Q: A lone phenylalanine sits among the leucines, valines and arginines of a mostly helical site on this Rhodococcus acyl carrier protein. What does a nanobody need to fit there?

The target sequence is: MSSNIDSPSAPSLDAVCTVIAQAVRSPGAEPTVVGADTELLLTGLLDSLTVVKIVAELERLVGGELPQSLAVARNFRTPASLHAALTRELTESTR

The starting nanobody is: QVKLEESGGGSVQAGGSLRLSCAASGHTFDIVDMGWFRQVPGKEREGVARILTEDGGAWYADSVRDRFTISQDNAKNTVYLQMNSLKLEDTAIYYCTLLEFDIRGGFNLSRVWGQGTQVTVSS

Structure prediction before any mutation:
Amino acid sequence: MSSNIDSPSAPSLDAVCTVIAQAVRSPGAEPTVVGADTELLLTGLLDSLTVVKIVAELERLVGGELPQSLAVARNFRTPASLHAALTRELTESTR
Amino acid sequence: QVKLEESGGGSVQAGGSLRLSCAASGHTFDIVDMGWFRQVPGKEREGVARILTEDGGAWYADSVRDRFTISQDNAKNTVYLQMNSLKLEDTAIYYCTLLEFDIRGGFNLSRVWGQGTQVTVSS
Repeated sequence: MSSNIDSPSAPSLDAVCTVIAQAVRSPGAEPTVVGADTELLLTGLLDSLTVVKIVAELERLVGGELPQSLAVARNFRTPASLHAALTRELTESTR
Repeated sequence: QVKLEESGGGSVQAGGSLRLSCAASGHTFDIVDMGWFRQVPGKEREGVARILTEDGGAWYADSVRDRFTISQDNAKNTVYLQMNSLKLEDTAIYYCTLLEFDIRGGFNLSRVWGQGTQVTVSS
């Protein structure tokens, strides 16, 4: 039934970009421009600290833990790839 | 545990070429990139080149762009750094690195370092 759609919905692409931009921002440095196609791994913007921040904020937005299956390089290459993986995993995990 | 086996360093005259190799073995999680950092004594390590192992996308520091080329073998466990047109300022210890998702503690990126290989460029 359509009434049974209380599952967490995936954050929008814009929300994903915002979370990433906040996580990679250095205090006192110029803001890092993060768009849908920004290379996160290739450029070194992601490191162990920033990935933890991004996941924590996405889990707060989603209201639950993210599946560990998301922890692969392909899903973190760009904000668009992460958004697509989130959308796919969150809709599939409800069944 | 992942181990990195480095080779190919040595001495060369300015303008010459060297090729570094780095092979990964042992237990690995999802490998994100492999590549090299270098360190001149008294300075911090700096990135030289990285390759995303899944699709071969490469990154180069500005100081080596157009002179160095990073590549990988078909098994994606070994990377090569072809260093052409070497300059005196390329003299450093070159450390192979590997970045992986270590899912034992959730979503953790973890960087593994090789022992380092000396490259010396003389006039």

A: Every structure and outcome here is predicted, with no binding measured. Numbering runs sequentially along each chain, without an antibody scheme. The binder's CDR3 covers the hydrophobic surface around that phenylalanine, target Phe76, while CDR2 faces target Leu42, Arg74 and Arg77.

Q: What do p.Gly57Ser and p.Gly105Arg do? In CDR2, Gly57 grazes target Leu42, while Gly105 in CDR3 has no lasting contact.

A: The predicted effect is positive, and both are kept. Ser57 hydrogen-bonds to target Arg77 and Arg105 finds no steady partner, so the hydroxyl is the likelier contributor, though it is not isolated.

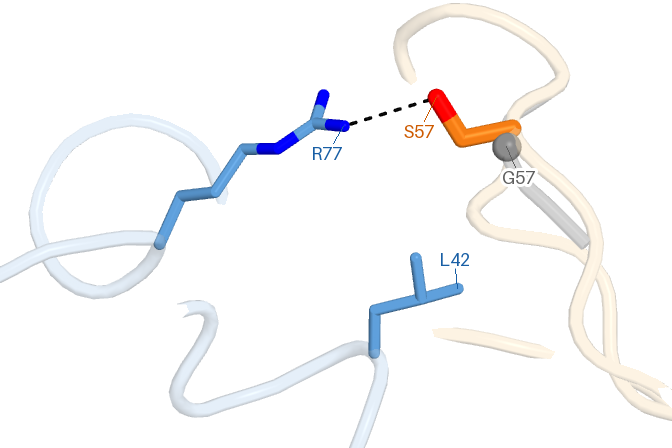
Binder p.Gly57Ser near target Leu42 and Arg77, with the old side chain gray, the new one orange and target residues blue. Only one of the repeated predictions is pictured each time, with dashes for its possible hydrogen bonds; the discussion ignores those that don't recur across predictions.

Q: What about p.Arg50Gly with p.Asp55Thr in CDR2? Arg50 hydrogen-bonds to the target's Leu42 backbone, and Asp55 forms a salt bridge with its Arg77.

A: Computed binding goes down sharply, and no reliable pose emerges. Losing two polar anchors together may be the cause.

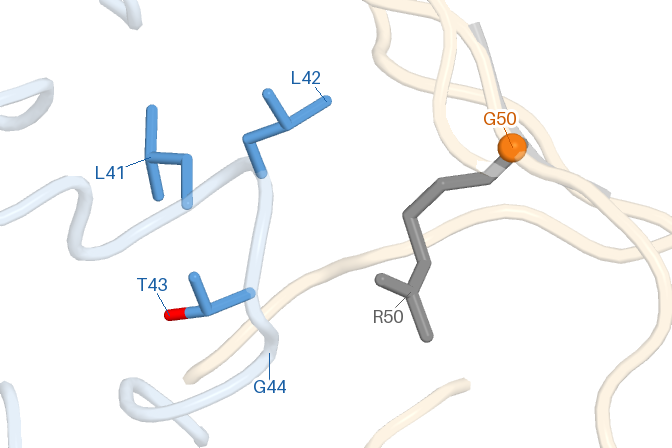
Mutation p.Arg50Gly, laid onto the earlier pose, near target Leu42 and Thr43.

Q: And p.Asp30Gln with p.Gly106Ala? Asp30 in CDR1 touches target Val72 and hydrogen-bonds to the Ala73 backbone; Gly106 in CDR3 skims target Gln68.

A: The prediction is about level, and neither is kept. Gln30 retains the packing without the hydrogen bond, while Ala106 rests against Gln68, perhaps compensating.

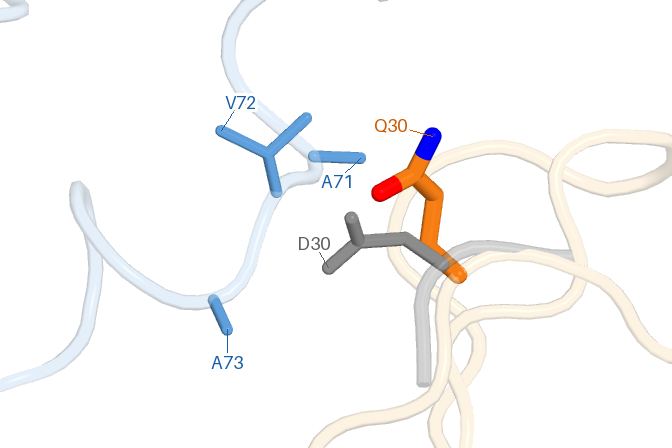
Mutation p.Asp30Gln beside target Val72 and Ala73.

Q: How do p.Phe101Tyr and p.Leu109Tyr fare in CDR3? Phe101 meets target Ala71, Val72 and Phe76; Leu109 meets target Leu46, Asp47, Ser48 and Val51.

A: This mutant is a far poorer predicted binder, with no dependable pose. These largely nonpolar surfaces may tolerate neither extra bulk nor buried hydroxyls.

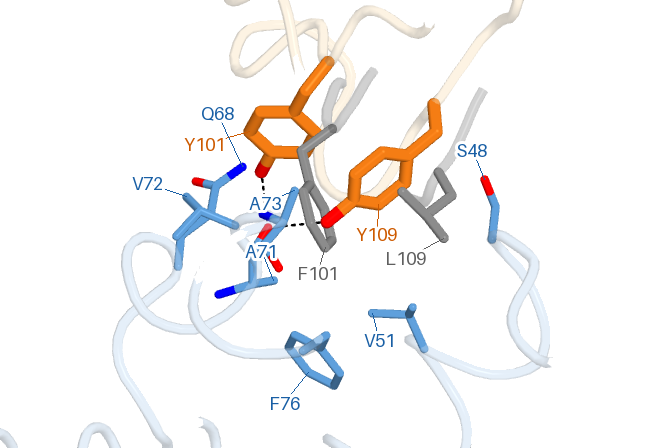
Mutations p.Leu109Tyr and p.Phe101Tyr with target Ser48, Val51, Val72 and Phe76.

Q: In CDR1, Val32 lies against target Leu41 and Ala73, and Asp33 has no stable contact. What follows from p.Val32Ala and p.Asp33Thr?

A: Computed binding goes up greatly, making this the best design so far. Both new residues touch Leu41, binder Arg50 gains packing with target Leu42, and binder Phe101 with target Ala73. Less bulk and less charge may let this hydrophobic patch sit closer, but the credit cannot be divided.

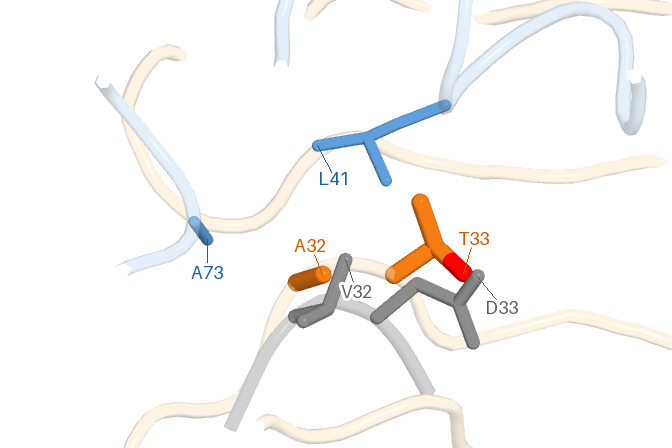
Mutations p.Val32Ala and p.Asp33Thr with target Leu41 and Ala73.

Q: What of p.Ala58Thr and p.Ser110Glu? Ala58 in CDR2 brushes target Leu42, and Ser110 in CDR3 lacks a steady partner.

A: Predicted binding is essentially unchanged, so neither is adopted. The contacts stay as they were, suggesting both positions are peripheral.

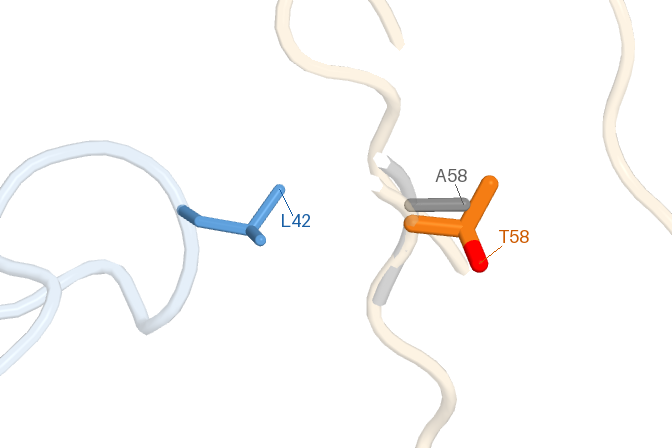
Mutation p.Ala58Thr near target Leu42.

Q: Suppose p.Asp30Glu accompanies p.Ser57Gly. The old residues hydrogen-bond to the target's Ala73 backbone and Arg77, respectively.

A: That comes out behind in the prediction. Both bonds disappear, as does binder Phe101's packing with Ala73, and any of these losses could contribute.

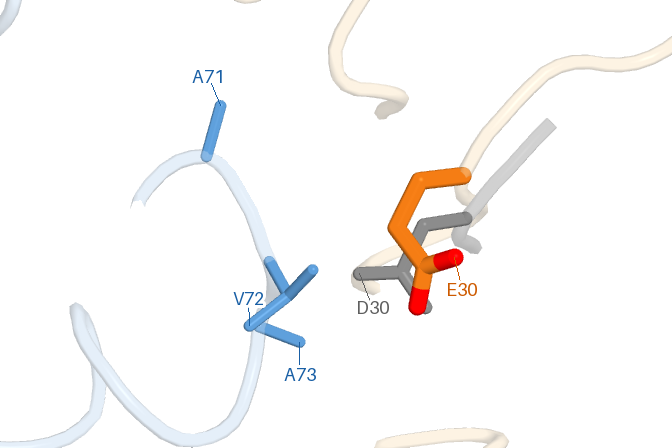
Mutation p.Asp30Glu beside target Val72 and Ala73.

Q: What happens with p.Thr33Arg and p.Leu109Arg? Thr33 touches target Leu41, and Leu109 covers target Leu46, Asp47 and Val51.

A: The predicted effect is strongly negative. Arg33 hydrogen-bonds to the Leu41 backbone, but Arg109 hardly reaches target Ser48, the pose shifts, and binder Asp30 and Ala32 lose their contacts. Long, charged side chains seem ill suited to these patches.

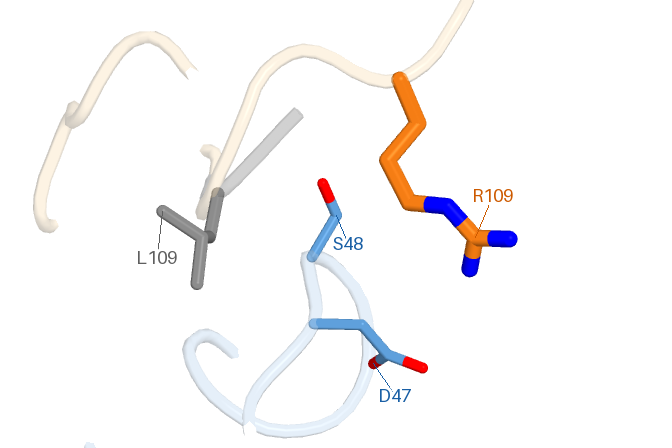
Mutation p.Leu109Arg near target Asp47 and Ser48, with the old binder laid onto the new pose.

Q: And p.Ile51Tyr with p.Ser57Asn? Ile51 in CDR2 only grazes target Leu42, while Ser57 bonds to target Arg77.

A: The mutant is a poorer predicted binder. Tyr51 adds no packing and Asn57 misses the hydrogen bond, which may need serine's short reach.

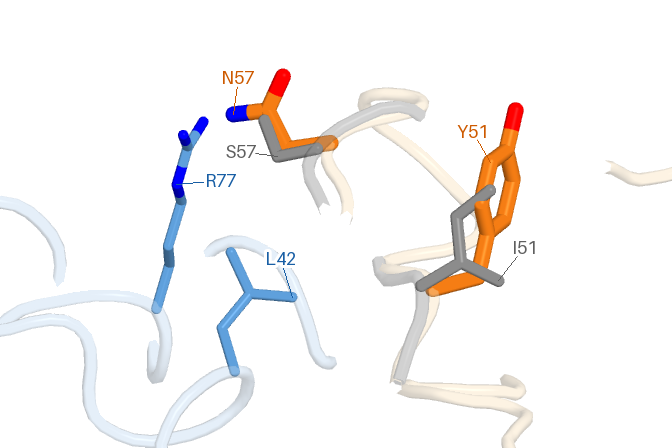
Mutations p.Ser57Asn and p.Ile51Tyr with target Leu42 and Arg77.

Q: Binder Asp30 and Phe101 both contact target Val72 and Ala73, and the ring also reaches target Ala71 and Phe76. What do p.Asp30Met and p.Phe101Ile do?

A: They come out far behind in the prediction. Met30 makes only glancing contact, and Ile101 no longer reaches Phe76. Binder Trp59 gains target Thr43, but binder Ala32 leaves target Leu41. The lost aromatic contact and Asp30 hydrogen bond are plausible causes.

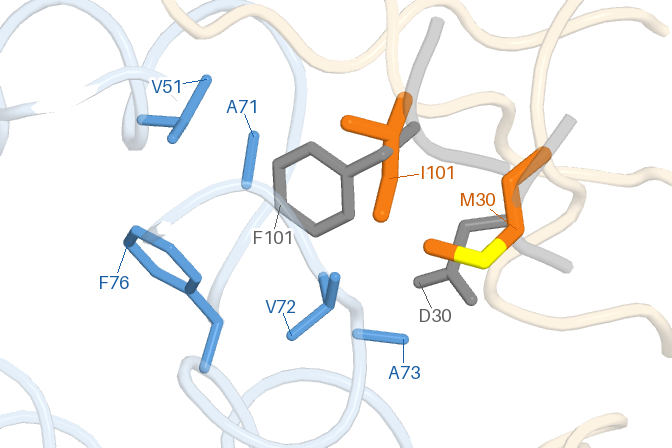
Mutations p.Phe101Ile and p.Asp30Met with target Val72, Ala73 and Phe76.

Q: How about p.Asp30Ile and p.Arg50Trp? Both old residues hydrogen-bond to target backbone, Asp30 at Ala73 and Arg50 at Leu42 and Thr43.

A: Computed binding goes down steeply. Trp50 lies against target Leu41 and Leu42 and bonds to the Leu41 backbone, but Ile30 disengages, and binder Ala32 and Leu52 lose packing. The bulky ring may displace its neighbours.

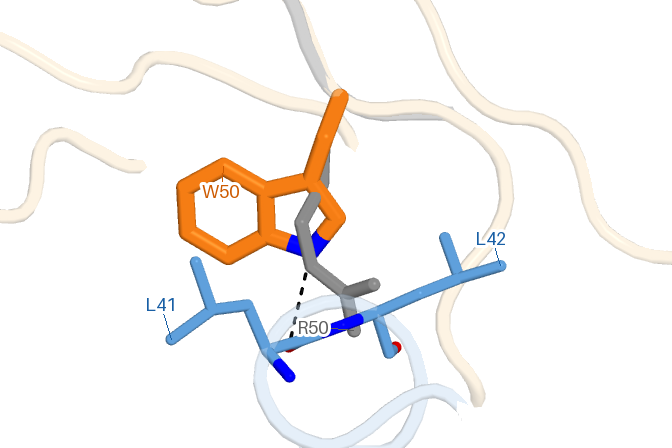
Mutation p.Arg50Trp by target Leu41 and Leu42, with the old binder laid onto the new pose.

Q: What about p.Glu54Asn and p.Leu99Tyr? Glu54 in CDR2 lightly touches target Arg74 and Arg77; Leu99 in CDR3 skims target Leu41 and Leu46.

A: There is a large negative predicted effect. Asn54 grazes Arg74, and Tyr99 grazes target Leu46 and Asp47. These contacts do not explain the drop, though losing a negative charge near the arginines might matter.

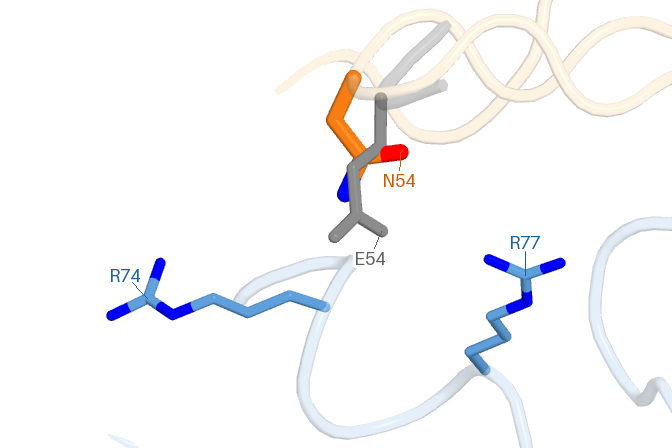
Mutation p.Glu54Asn near target Arg74 and Arg77.

Q: Consider p.Leu52Asp and p.Phe107Trp. Leu52 in CDR2 rests on target Leu41 and Arg77, and Phe107 in CDR3 sits among target Val55, Leu66, Leu70, Ala71 and Phe76.

A: This is a much poorer predicted binder. Yet Asp52 forms a salt bridge with Arg77, and Trp107 adds target Val51, Pro67 and Gln68. Burying a charge or crowding the pocket may cost more than the new contacts return.

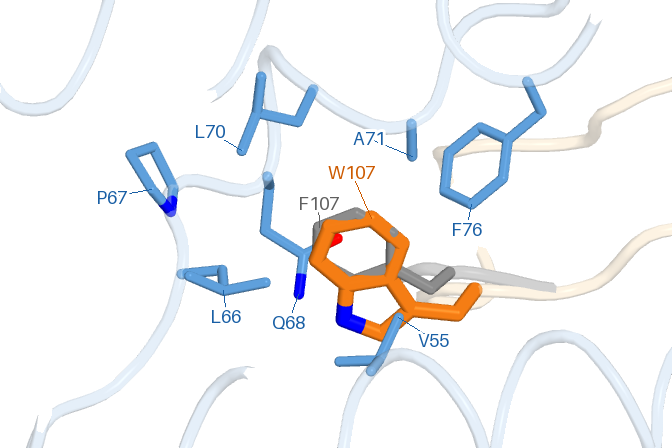
Mutation p.Phe107Trp among target Val55, Leu66, Leu70 and Phe76.

Q: And p.Asp55Tyr with p.Leu109Thr? Asp55 pairs with target Arg77, while Leu109 lies on target Leu46, Asp47 and Val51.

A: In the prediction it falls far behind. Tyr55 trades the salt bridge for packing, Thr109 loses steady contact, and the binder shifts, bringing its Ile31 against target Ala73 and Arg74. Threonine may be too short and polar to replace leucine.

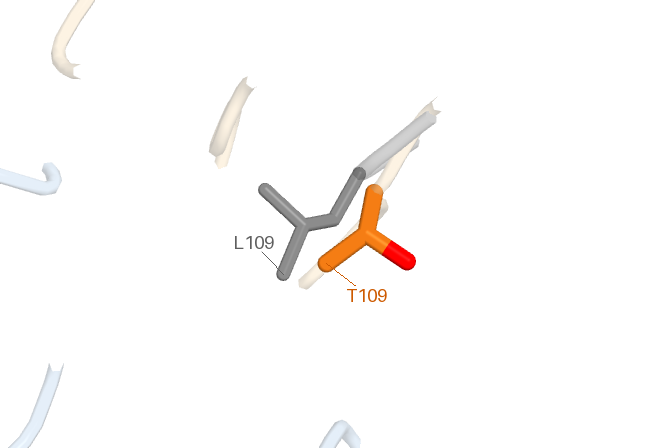
Mutation p.Leu109Thr, with the old binder laid onto the new pose and no target residue near enough to draw.

Q: What do p.Ala58Thr and p.Phe107Ile give? Ala58 brushes target Leu42, and Phe107 occupies the pocket lined by target Val55, Leu66 and Phe76.

A: The mutant comes out ahead in the prediction and becomes the best design so far. Ile107 stays in the pocket, exchanging target Leu66 for Gln68, while Thr58 remains marginal. Binder Leu52, Glu54 and Trp59 gain contacts with target Ala73, Arg74 and Thr43, respectively, as binder Asp30 lets go. Since p.Ala58Thr changes little alongside p.Ser110Glu, the smaller Ile107 is the likelier cause, perhaps letting CDR2 settle closer.

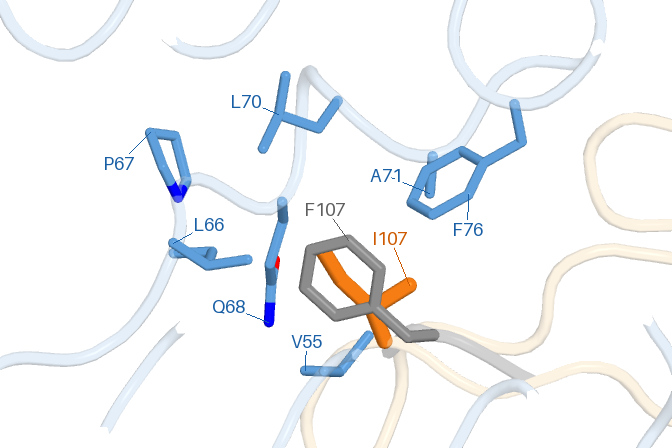
Mutation p.Phe107Ile among target Val55, Gln68, Leu70 and Phe76.

Q: Binder Phe101 and Ile107 both touch target Ala71 and Phe76. What comes of p.Phe101Ala with p.Ile107Pro?

A: Computed binding drops a long way, and the binder cannot be placed with confidence. Alanine removes the ring, and proline may distort the loop.

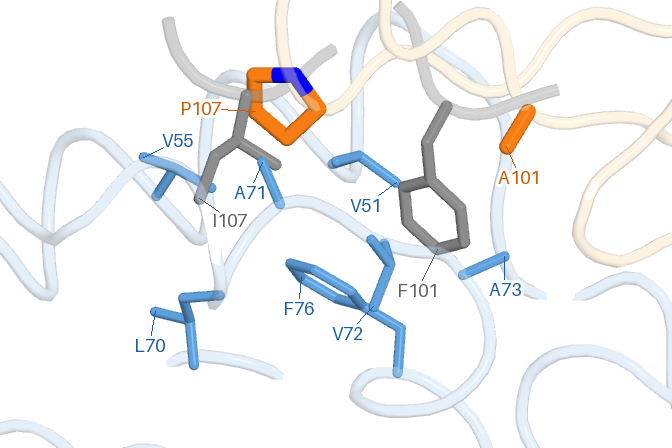
Mutations p.Ile107Pro and p.Phe101Ala with target Val55, Ala71 and Phe76.

Q: How do p.Leu52Tyr and p.Leu109Phe compare? Leu52 contacts target Leu41, Leu42, Ala73 and Arg77. Leu109 covers target Leu46, Asp47 and Val51, and its backbone bonds to target Ser48.

A: Their predicted effect is negative. Tyr52 loses Ala73, Phe109 still packs but lacks the Ser48 bond, and binder Glu54 loses its packing and backbone bond with target Arg74. The rings may fit less closely than the leucines.

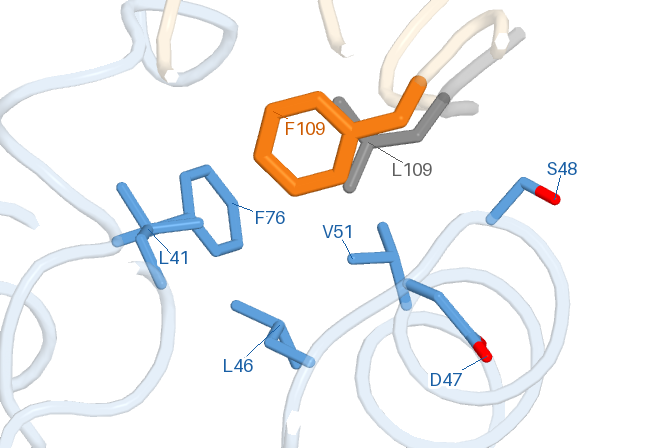
Mutation p.Leu109Phe near target Leu41, Leu46, Ser48 and Val51.

Q: What about p.Thr58Val and p.Phe101Tyr? Thr58 skims target Leu42, and Phe101 lies against target Ala71, Val72, Ala73 and Phe76.

A: A far poorer predicted binder results, without a trustworthy pose. Both mutants carrying Tyr101 behave this way, which points to the hydroxyl, although neither isolates it.

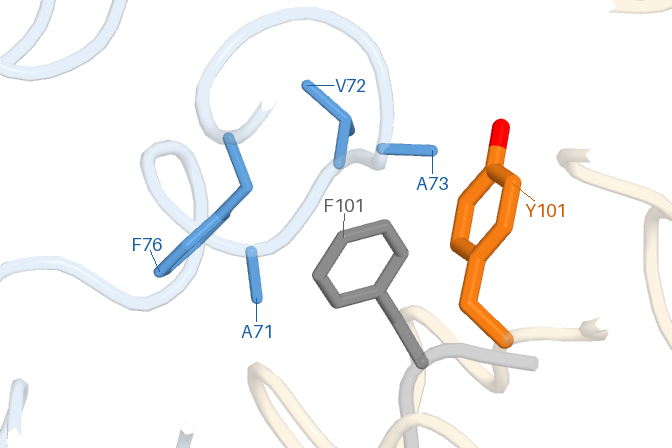
Mutation p.Phe101Tyr beside target Ala71, Val72, Ala73 and Phe76.

Q: Which design is best overall?

A: The one carrying p.Val32Ala, p.Asp33Thr, p.Gly57Ser, p.Ala58Thr, p.Gly105Arg and p.Phe107Ile. It is a far better predicted binder than the start, with a confidently modelled interface.

Its sequence is: QVKLEESGGGSVQAGGSLRLSCAASGHTFDIATMGWFRQVPGKEREGVARILTEDGSTWYADSVRDRFTISQDNAKNTVYLQMNSLKLEDTAIYYCTLLEFDIRRGINLSRVWGQGTQVTVSS

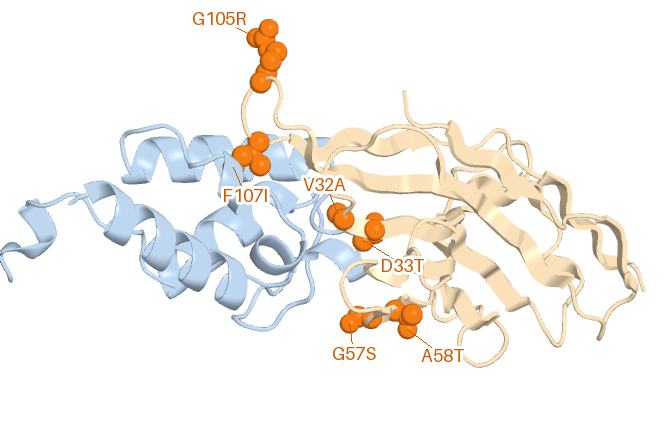
The whole final complex, with the target pale blue, the binder pale orange and side chains that differ from the start as orange spheres.

Q: So what does this target want from a binder?

A: The mutations come in pairs, so preferences at single positions are inferred. In CDR3, the predictions favor nonpolar side chains of the right size: Phe101 against target Phe76, Ile107 beside target Val55 and Leu70, and Leu109 on target Leu46 and Val51. In CDR1 they favor small, uncharged Ala32 and Thr33 over target Leu41.

In CDR2 they favor Arg50 bonding to the target's Leu42 and Thr43 backbone, Leu52 and Trp59 packing nearby, and Glu54, Asp55 and Ser57 engaging target Arg74 and Arg77. They disfavor removing those polar anchors, a hydroxyl on the binder's Phe101 ring, charge at its positions 33, 52 or 109, and larger rings at 107 or 109, even when these add contacts.